Engineer: What is the target, and where is the site?

Analyst: It is a PIN domain-containing protein from Gammaproteobacteria. The site spans helices and adjoining loops, mixing hydrophobic side chains with charged and polar ones.

Engineer: The target sequence is MISIDTNILVRVLTGDDKEQAAKAKRLFLDEHIYITKTVVLETEWVLRYAYAFSAAAIAGAFVKLLGQQNVTVEDTLHVAEATKLLQKGLDFADALHLICSQNHTFVTLDKKLKTKADNAGLETVRLL

The starting binder, a 119-residue nanobody, is EVQLVESGGGLVQPGGSLRLSCAASGRIDSDYNMGWFRQAPGQEREFVALIAGWFGITDYSDSAKGRFTISRDNAKNTVYLQMNSLKPEDTGVYFCAAYYGNPDEVDYWGQGTQVTVSS

This is the structural model for those sequences.
Amino acid sequence: MISIDTNILVRVLTGDDKEQAAKAKRLFLDEHIYITKTVVLETEWVLRYAYAFSAAAIAGAFVKLLGQQNVTVEDTLHVAEATKLLQKGLDFADALHLICSQNHTFVTLDKKLKTKADNAGLETVRLL
Amino acid sequence: EVQLVESGGGLVQPGGSLRLSCAASGRIDSDYNMGWFRQAPGQEREFVALIAGWFGITDYSDSAKGRFTISRDNAKNTVYLQMNSLKPEDTGVYFCAAYYGNPDEVDYWGQGTQVTVSS
């Protein structure tokens, strides 16, 4: 099992740079892949900012990634839940932070985050 | 050396459906990203849908979301656009596009197929 960085994951998801995407695809064909949740987090940002993918497209990509038999993602259930929250309009980083903090009160200065979390039924968020 | 040939356009009533096909010939492989664009008379060509990457990420314009579906058959080197609930504003020439990497730099364009939505 090998662990991959954000660049490899971005290449296989976007097909950007023909040669690098072909190399990344070969790894996914030949190996068992481990992906840290921080690589997933960074990948979301790259897909959104560098490639202008919609939240729906990014969420769809992550669902497909999580469904690969040869892929293991760190904290898979948390990443899956954060992906659902992304589809509901939460920023992915915020969603992942909130999901990973479920056993604690999550304190924020961000009024919009508090509102979105409440609307998504997350009752552990407190506005400071 | 790559040619993209669209088909499936035509005249349809509002609320109807069409399925566009784009067959790629020549040396195109499964690593190409594929997309659909459209152009109404006197307007710039606008993005409609794309399918990209190894896993086939799909994305759509706001006007296409919920009504159109892009899909790919790699065995046939063909991309489809299923268009449902068509409206008069969907009228235009639909172009298939193929590109590596950056979606701002289309490598190949098809000749286009006319879609007309009229009562």

Analyst: Every structure and binding effect discussed here is predicted, not measured. Numbering runs sequentially along each chain, without an antibody scheme. Each mutant of the binder is compared with the reference, the best design so far.

Engineer: What does L50W+I57G do in CDR2?

Analyst: It ranks far lower, with no reliable pose. In the reference, both binder residues touch target Phe53, and Ile57 also covers Leu13, Ala57 and Ala61. Tryptophan may crowd this hydrophobic patch, while glycine leaves it bare.

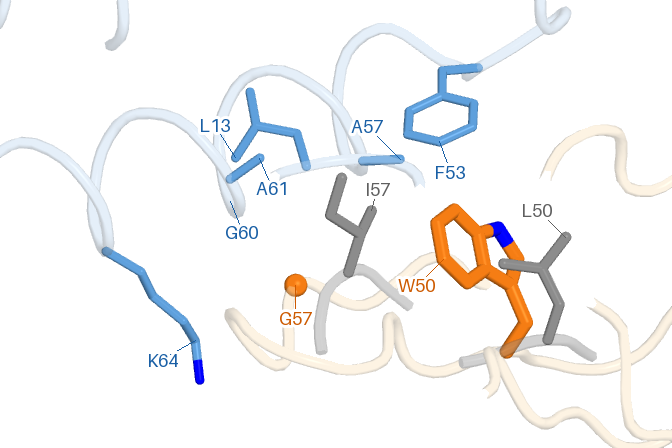
L50W+I57G near target Leu13, Phe53 and Ala57, with old side chains gray, new ones orange and target residues blue. In every panel, a dashed line is a polar contact in that particular model; some don't hold up in repeat predictions, and the text doesn't count them.

Engineer: And L50Y+G101R?

Analyst: This also ranks far lower and cannot be placed confidently. Tyrosine enlarges the residue facing target Phe53, while arginine replaces a CDR3 glycine that skims target Gly15, Asp16 and Asp17. Its charge suits the aspartates, but room may be short.

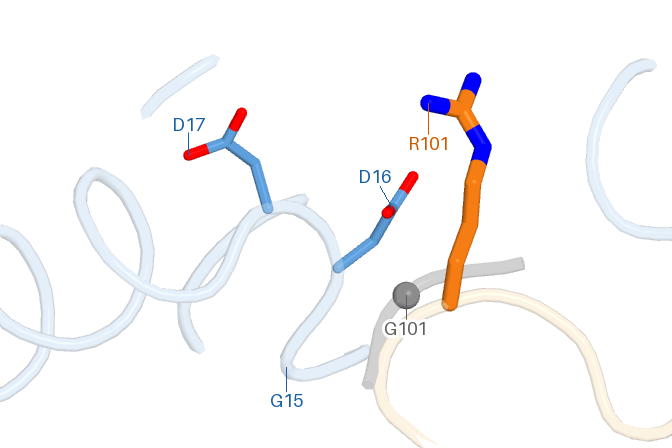
G101R beside target Gly15, Asp16 and Asp17.

Engineer: How does F55Y+G101V fare?

Analyst: Far lower, without a dependable pose. Binder Phe55, in CDR2, lies against target Val12, Leu13, Phe28, Lys64, Leu65 and Gln68. Tyrosine adds a hydroxyl there, and valine restricts the CDR3 backbone, but this pair cannot separate their effects.

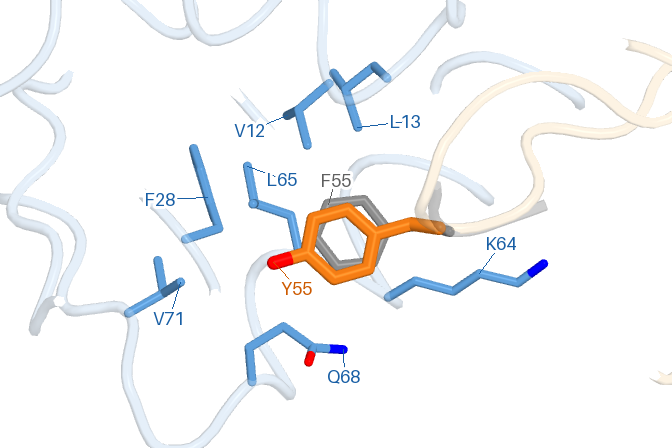
F55Y among target Leu13, Phe28, Leu65 and Gln68.

Engineer: What about D31N+D59S?

Analyst: The mutant ranks far lower, and its placement is uncertain. In the reference, CDR1's Asp31 forms a salt bridge with target Lys25. CDR2's Asp59 hydrogen-bonds to target Ser54, including its backbone, and rests against Phe53 and Ala57. Both charges go, and serine may not reach those partners.

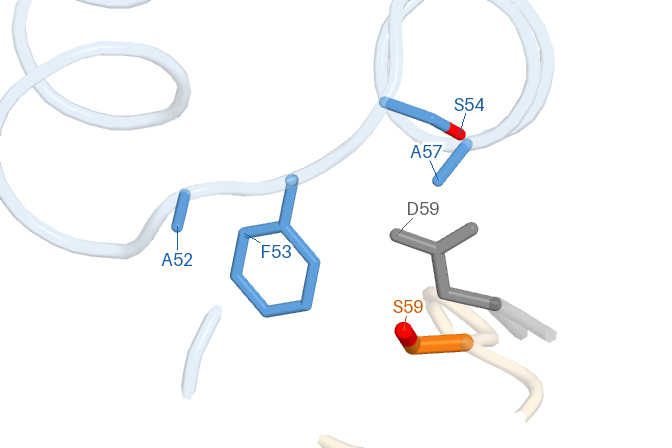
D59S near target Phe53, Ser54 and Ala57.

Engineer: Where does L50I+G101S land?

Analyst: It ranks lower. Binder Ser101 gains a hydrogen bond to target Asp16, but Ile50 only grazes target Phe53, which leucine meets firmly. Branching closer to the backbone may spoil that fit, or losing glycine may cost more than the bond returns.

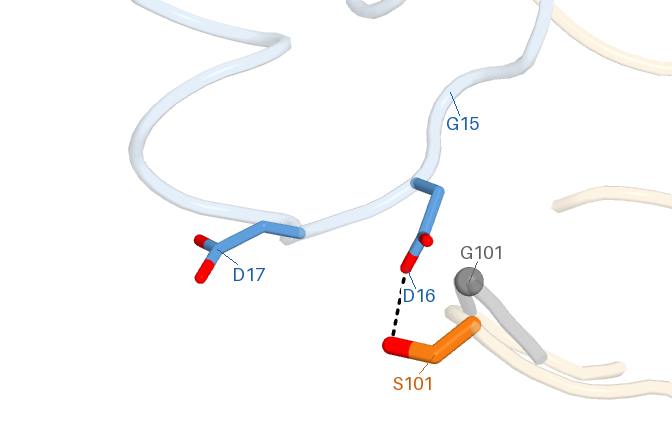
G101S beside target Gly15, Asp16 and Asp17.

Engineer: What happens with G53N+G56E in CDR2?

Analyst: The ranking is far lower, and no clear pose emerges. Binder Gly53 skirts target Val12 through Gly15, where a side chain may not fit. Binder Gly56 hydrogen-bonds through its backbone to target Lys64, and a glutamate near that lysine does not rescue the pair.

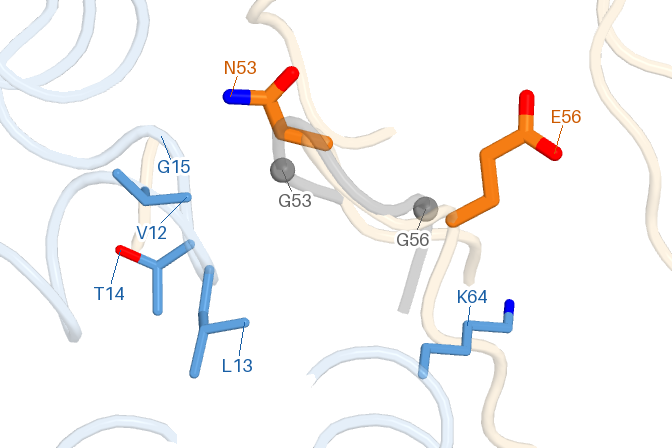
G53N+G56E near target Val12 through Gly15 and Lys64.

Engineer: And G53L+D59I?

Analyst: Again far lower, with the pose unresolved. Leucine adds bulk where the binder's glycine passes close to target Leu13 and Thr14, and isoleucine's side chain cannot reproduce the aspartate's hydrogen bonds to target Ser54. Either could be responsible.

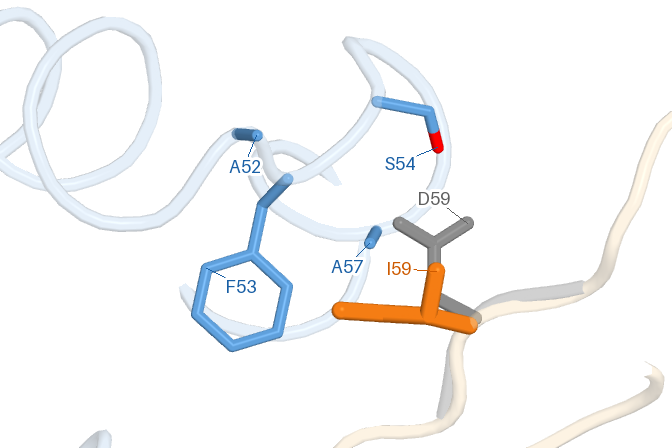
D59I laid onto the earlier design's pose, near target Phe53, Ser54 and Ala57.

Engineer: How about A52S+D59T?

Analyst: It ranks far lower and lacks a trustworthy pose. Serine adds polarity where CDR2's Ala52 brushes target Leu13 and Thr14. Threonine can hydrogen-bond, but may be a poor stand-in for a carboxylate at target Ser54.

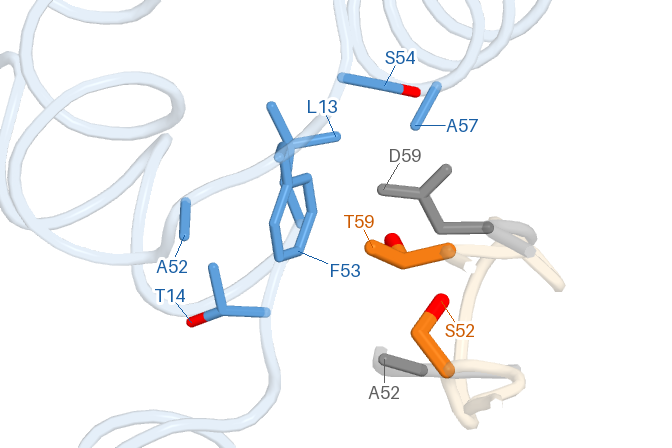
A52S+D59T near target Leu13, Thr14, Phe53 and Ser54.

Engineer: What comes of D59Y+G101Y?

Analyst: Another far lower ranking, with no settled placement. Large rings replace the aspartate at target Ser54 and the glycine near target Asp16. Every mutant changing either binder position ranks lower, though always with a second substitution involved.

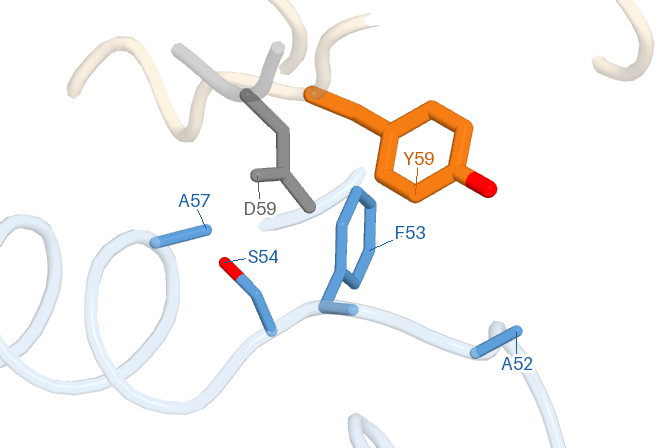
D59Y near target Phe53, Ser54 and Ala57.

Engineer: What does D31Q+Y100A do?

Analyst: It ranks about level with the reference. Binder Gln31 loses the salt bridge to target Lys25 and finds no stable partner, while CDR3's Ala100 still touches target Lys18, as tyrosine does. Neither bridge nor ring seems essential, which points toward D59S as the trouble in D31N+D59S.

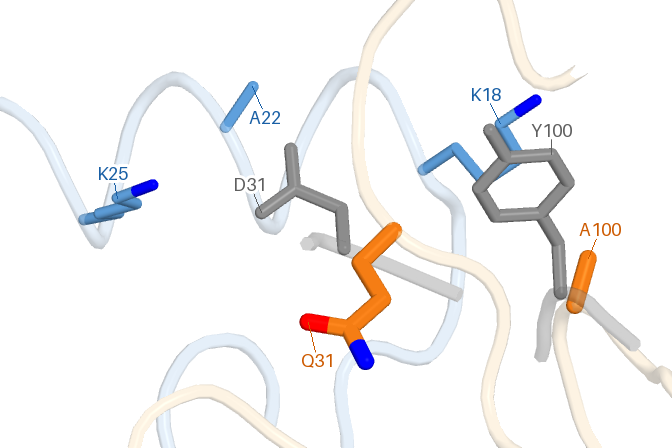
D31Q+Y100A near target Lys18, Ala22 and Lys25.

Engineer: And D29Y+I57W?

Analyst: That ranks far lower, yielding no credible pose. CDR1's Asp29 has no lasting target contact, whereas binder Ile57 nestles among target Leu13, Phe53, Ala57 and Ala61. An oversized tryptophan is the likelier cause, though unproven.

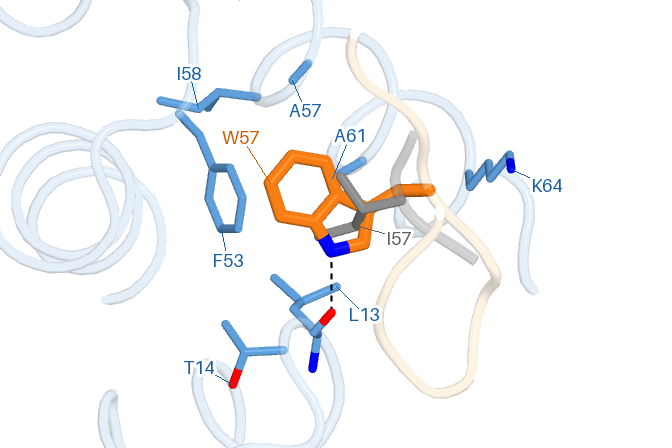
I57W among target Leu13, Phe53, Ala57 and Ala61.

Engineer: How does W54L+G56R compare?

Analyst: It ranks higher and becomes the reference. In CDR2, Leu54 keeps tryptophan's backbone-to-backbone hydrogen bond with target Val12 and its packing against Val12 and Lys25, but lets go of target Leu29. Binder Arg56 retains the backbone bond to target Lys64. With no contact added, the gain is unexplained.

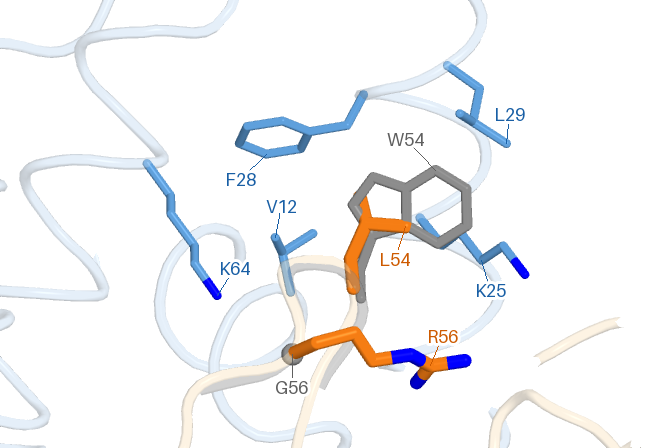
W54L+G56R near target Val12, Lys25, Leu29 and Lys64.

Engineer: From there, what about L54F+F55Y?

Analyst: The ranking is essentially unchanged, so the reference stays. Binder Phe54 reaches target Leu29 again. Binder Tyr55 keeps target Leu13, Lys64 and Gln68 but loses Val12, Phe28 and Leu65, so the effects may offset. Tyrosine is tolerated here, casting suspicion on G101V in the earlier pairing.

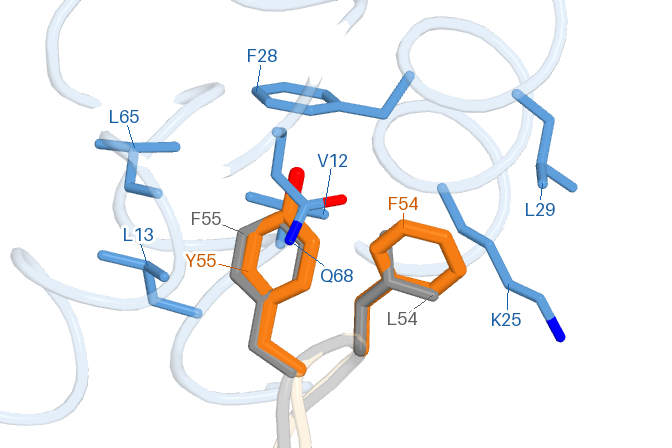
L54F+F55Y near target Val12, Leu13, Phe28 and Leu29.

Engineer: What is the result for A52V+N102T?

Analyst: This mutant ranks higher and is carried forward. Binder Val52 presses against target Phe53, where alanine only brushes Leu13 and Thr14. CDR3's Thr102 settles against target Tyr51, which asparagine scarcely reaches. Small branched side chains plausibly fit these rings well, although binder Phe55 loses target Val12.

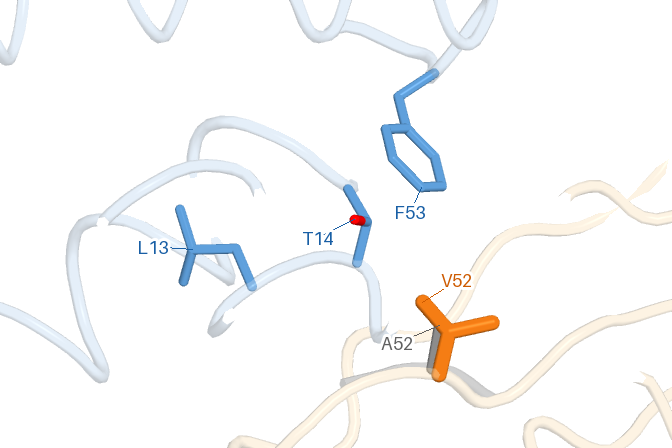
A52V near target Leu13, Thr14 and Phe53.

Engineer: And F55L+E105R?

Analyst: It ranks higher, making it the new reference. Binder Leu55 gives up target Phe28 but holds Leu13, Lys64, Leu65 and Gln68, plus the backbone bond to Lys64. Binder Leu54 now reaches target Phe28 and Leu29, perhaps because its neighbor is smaller. CDR3 position 105 has no persistent contact before or after, though its charge reversal could contribute.

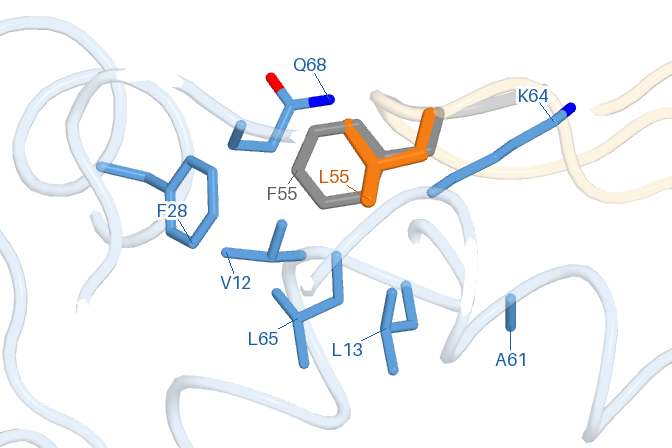
F55L among target Leu13, Phe28, Lys64 and Leu65.

Engineer: What does V52A+Y100F change?

Analyst: It ranks about the same and is not kept. Binder Ala52 loses target Phe53 and just grazes Leu13, while binder Phe100 still meets target Lys18. The tyrosine hydroxyl appears dispensable, and valine alone may not account for the earlier gain.

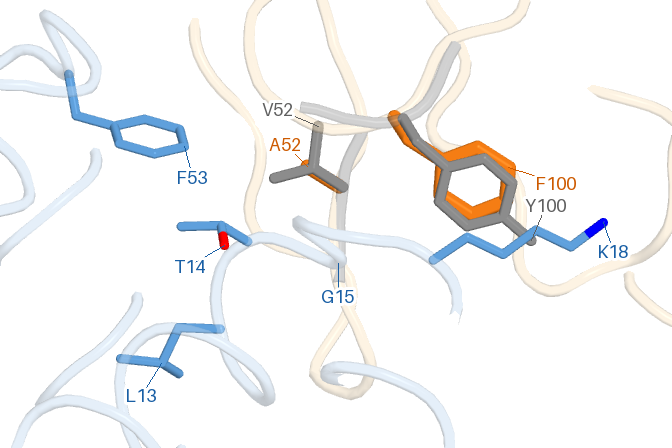
V52A+Y100F near target Leu13, Lys18 and Phe53.

Engineer: How does N33S+I57A do?

Analyst: Far lower, with no convincing pose. In the reference, CDR1's Asn33 hydrogen-bonds to the backbone of target Thr14, and binder Ile57 covers target Leu13, Ala57 and Ala61. Both replacements are shorter and may fall short of those partners.

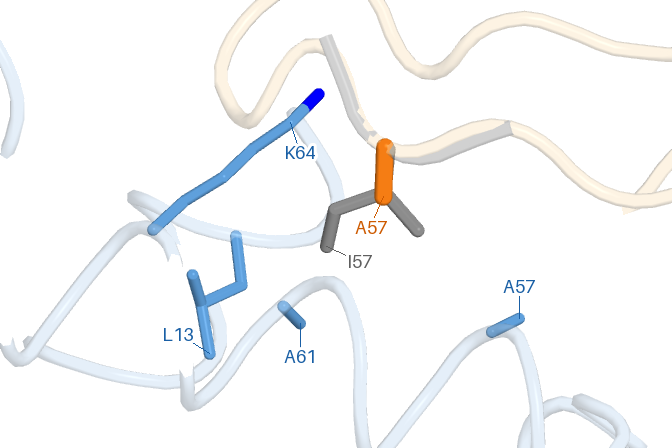
I57A laid onto the earlier design's pose, near target Leu13, Ala57 and Ala61.

Engineer: And R56T+T102F?

Analyst: It ranks lower. Binder Thr56 preserves the backbone bond to target Lys64, and binder Phe102 touches target Phe53 as well as Tyr51. The contacts do not explain the drop, and broader contact evidently guarantees nothing.

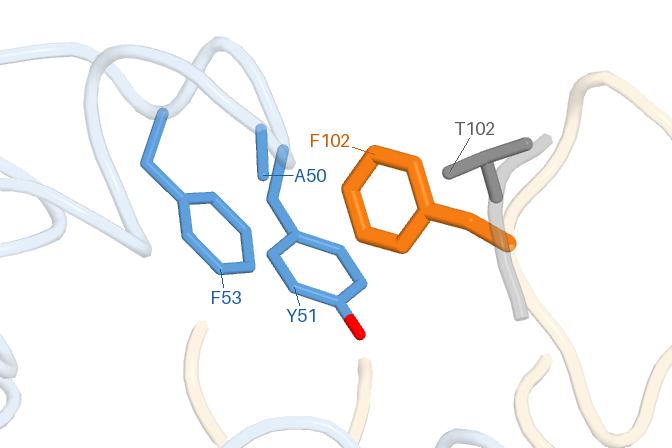
T102F near target Ala50, Tyr51 and Phe53.

Engineer: Which design is best overall?

Analyst: The one carrying A52V+W54L+F55L+G56R+N102T+E105R ranks far higher than the start, with a confidently predicted interface. Its sequence is EVQLVESGGGLVQPGGSLRLSCAASGRIDSDYNMGWFRQAPGQEREFVALIVGLLRITDYSDSAKGRFTISRDNAKNTVYLQMNSLKPEDTGVYFCAAYYGTPDRVDYWGQGTQVTVSS

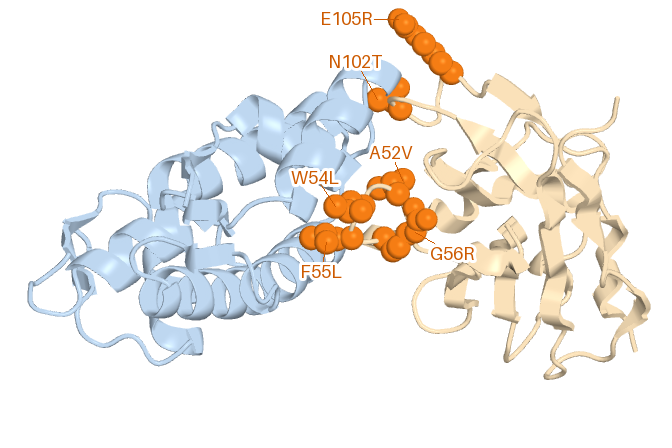
The final complex, with the target pale blue, the binder pale orange and side chains that differ from the start as orange spheres.

Engineer: What does this target want from a binder?

Analyst: The predictions favor a CDR2 that covers the hydrophobic surface with medium-sized aliphatic side chains. Binder Leu50 and Val52 meet target Phe53, Leu54 meets Val12, Phe28 and Leu29, Leu55 meets Leu13 and Leu65, and Ile57 meets Leu13, Ala57 and Ala61. Backbone hydrogen bonds to target Val12 and Lys64 hold that loop in place.

Around it, they favor binder Asp59 bonding to target Ser54, Asn33 bonding to target Thr14, and a compact Thr102 against target Tyr51. Binder Arg56 and Arg105 come with gains that their contacts do not explain, while positions 31 and 100 look tolerant.

The predictions argue against aromatic bulk at binder position 50, enlarging or trimming Ile57, replacing Asp59, and adding side chains at Gly53 or Gly101. Because substitutions come in pairs, each of these preferences remains an inference.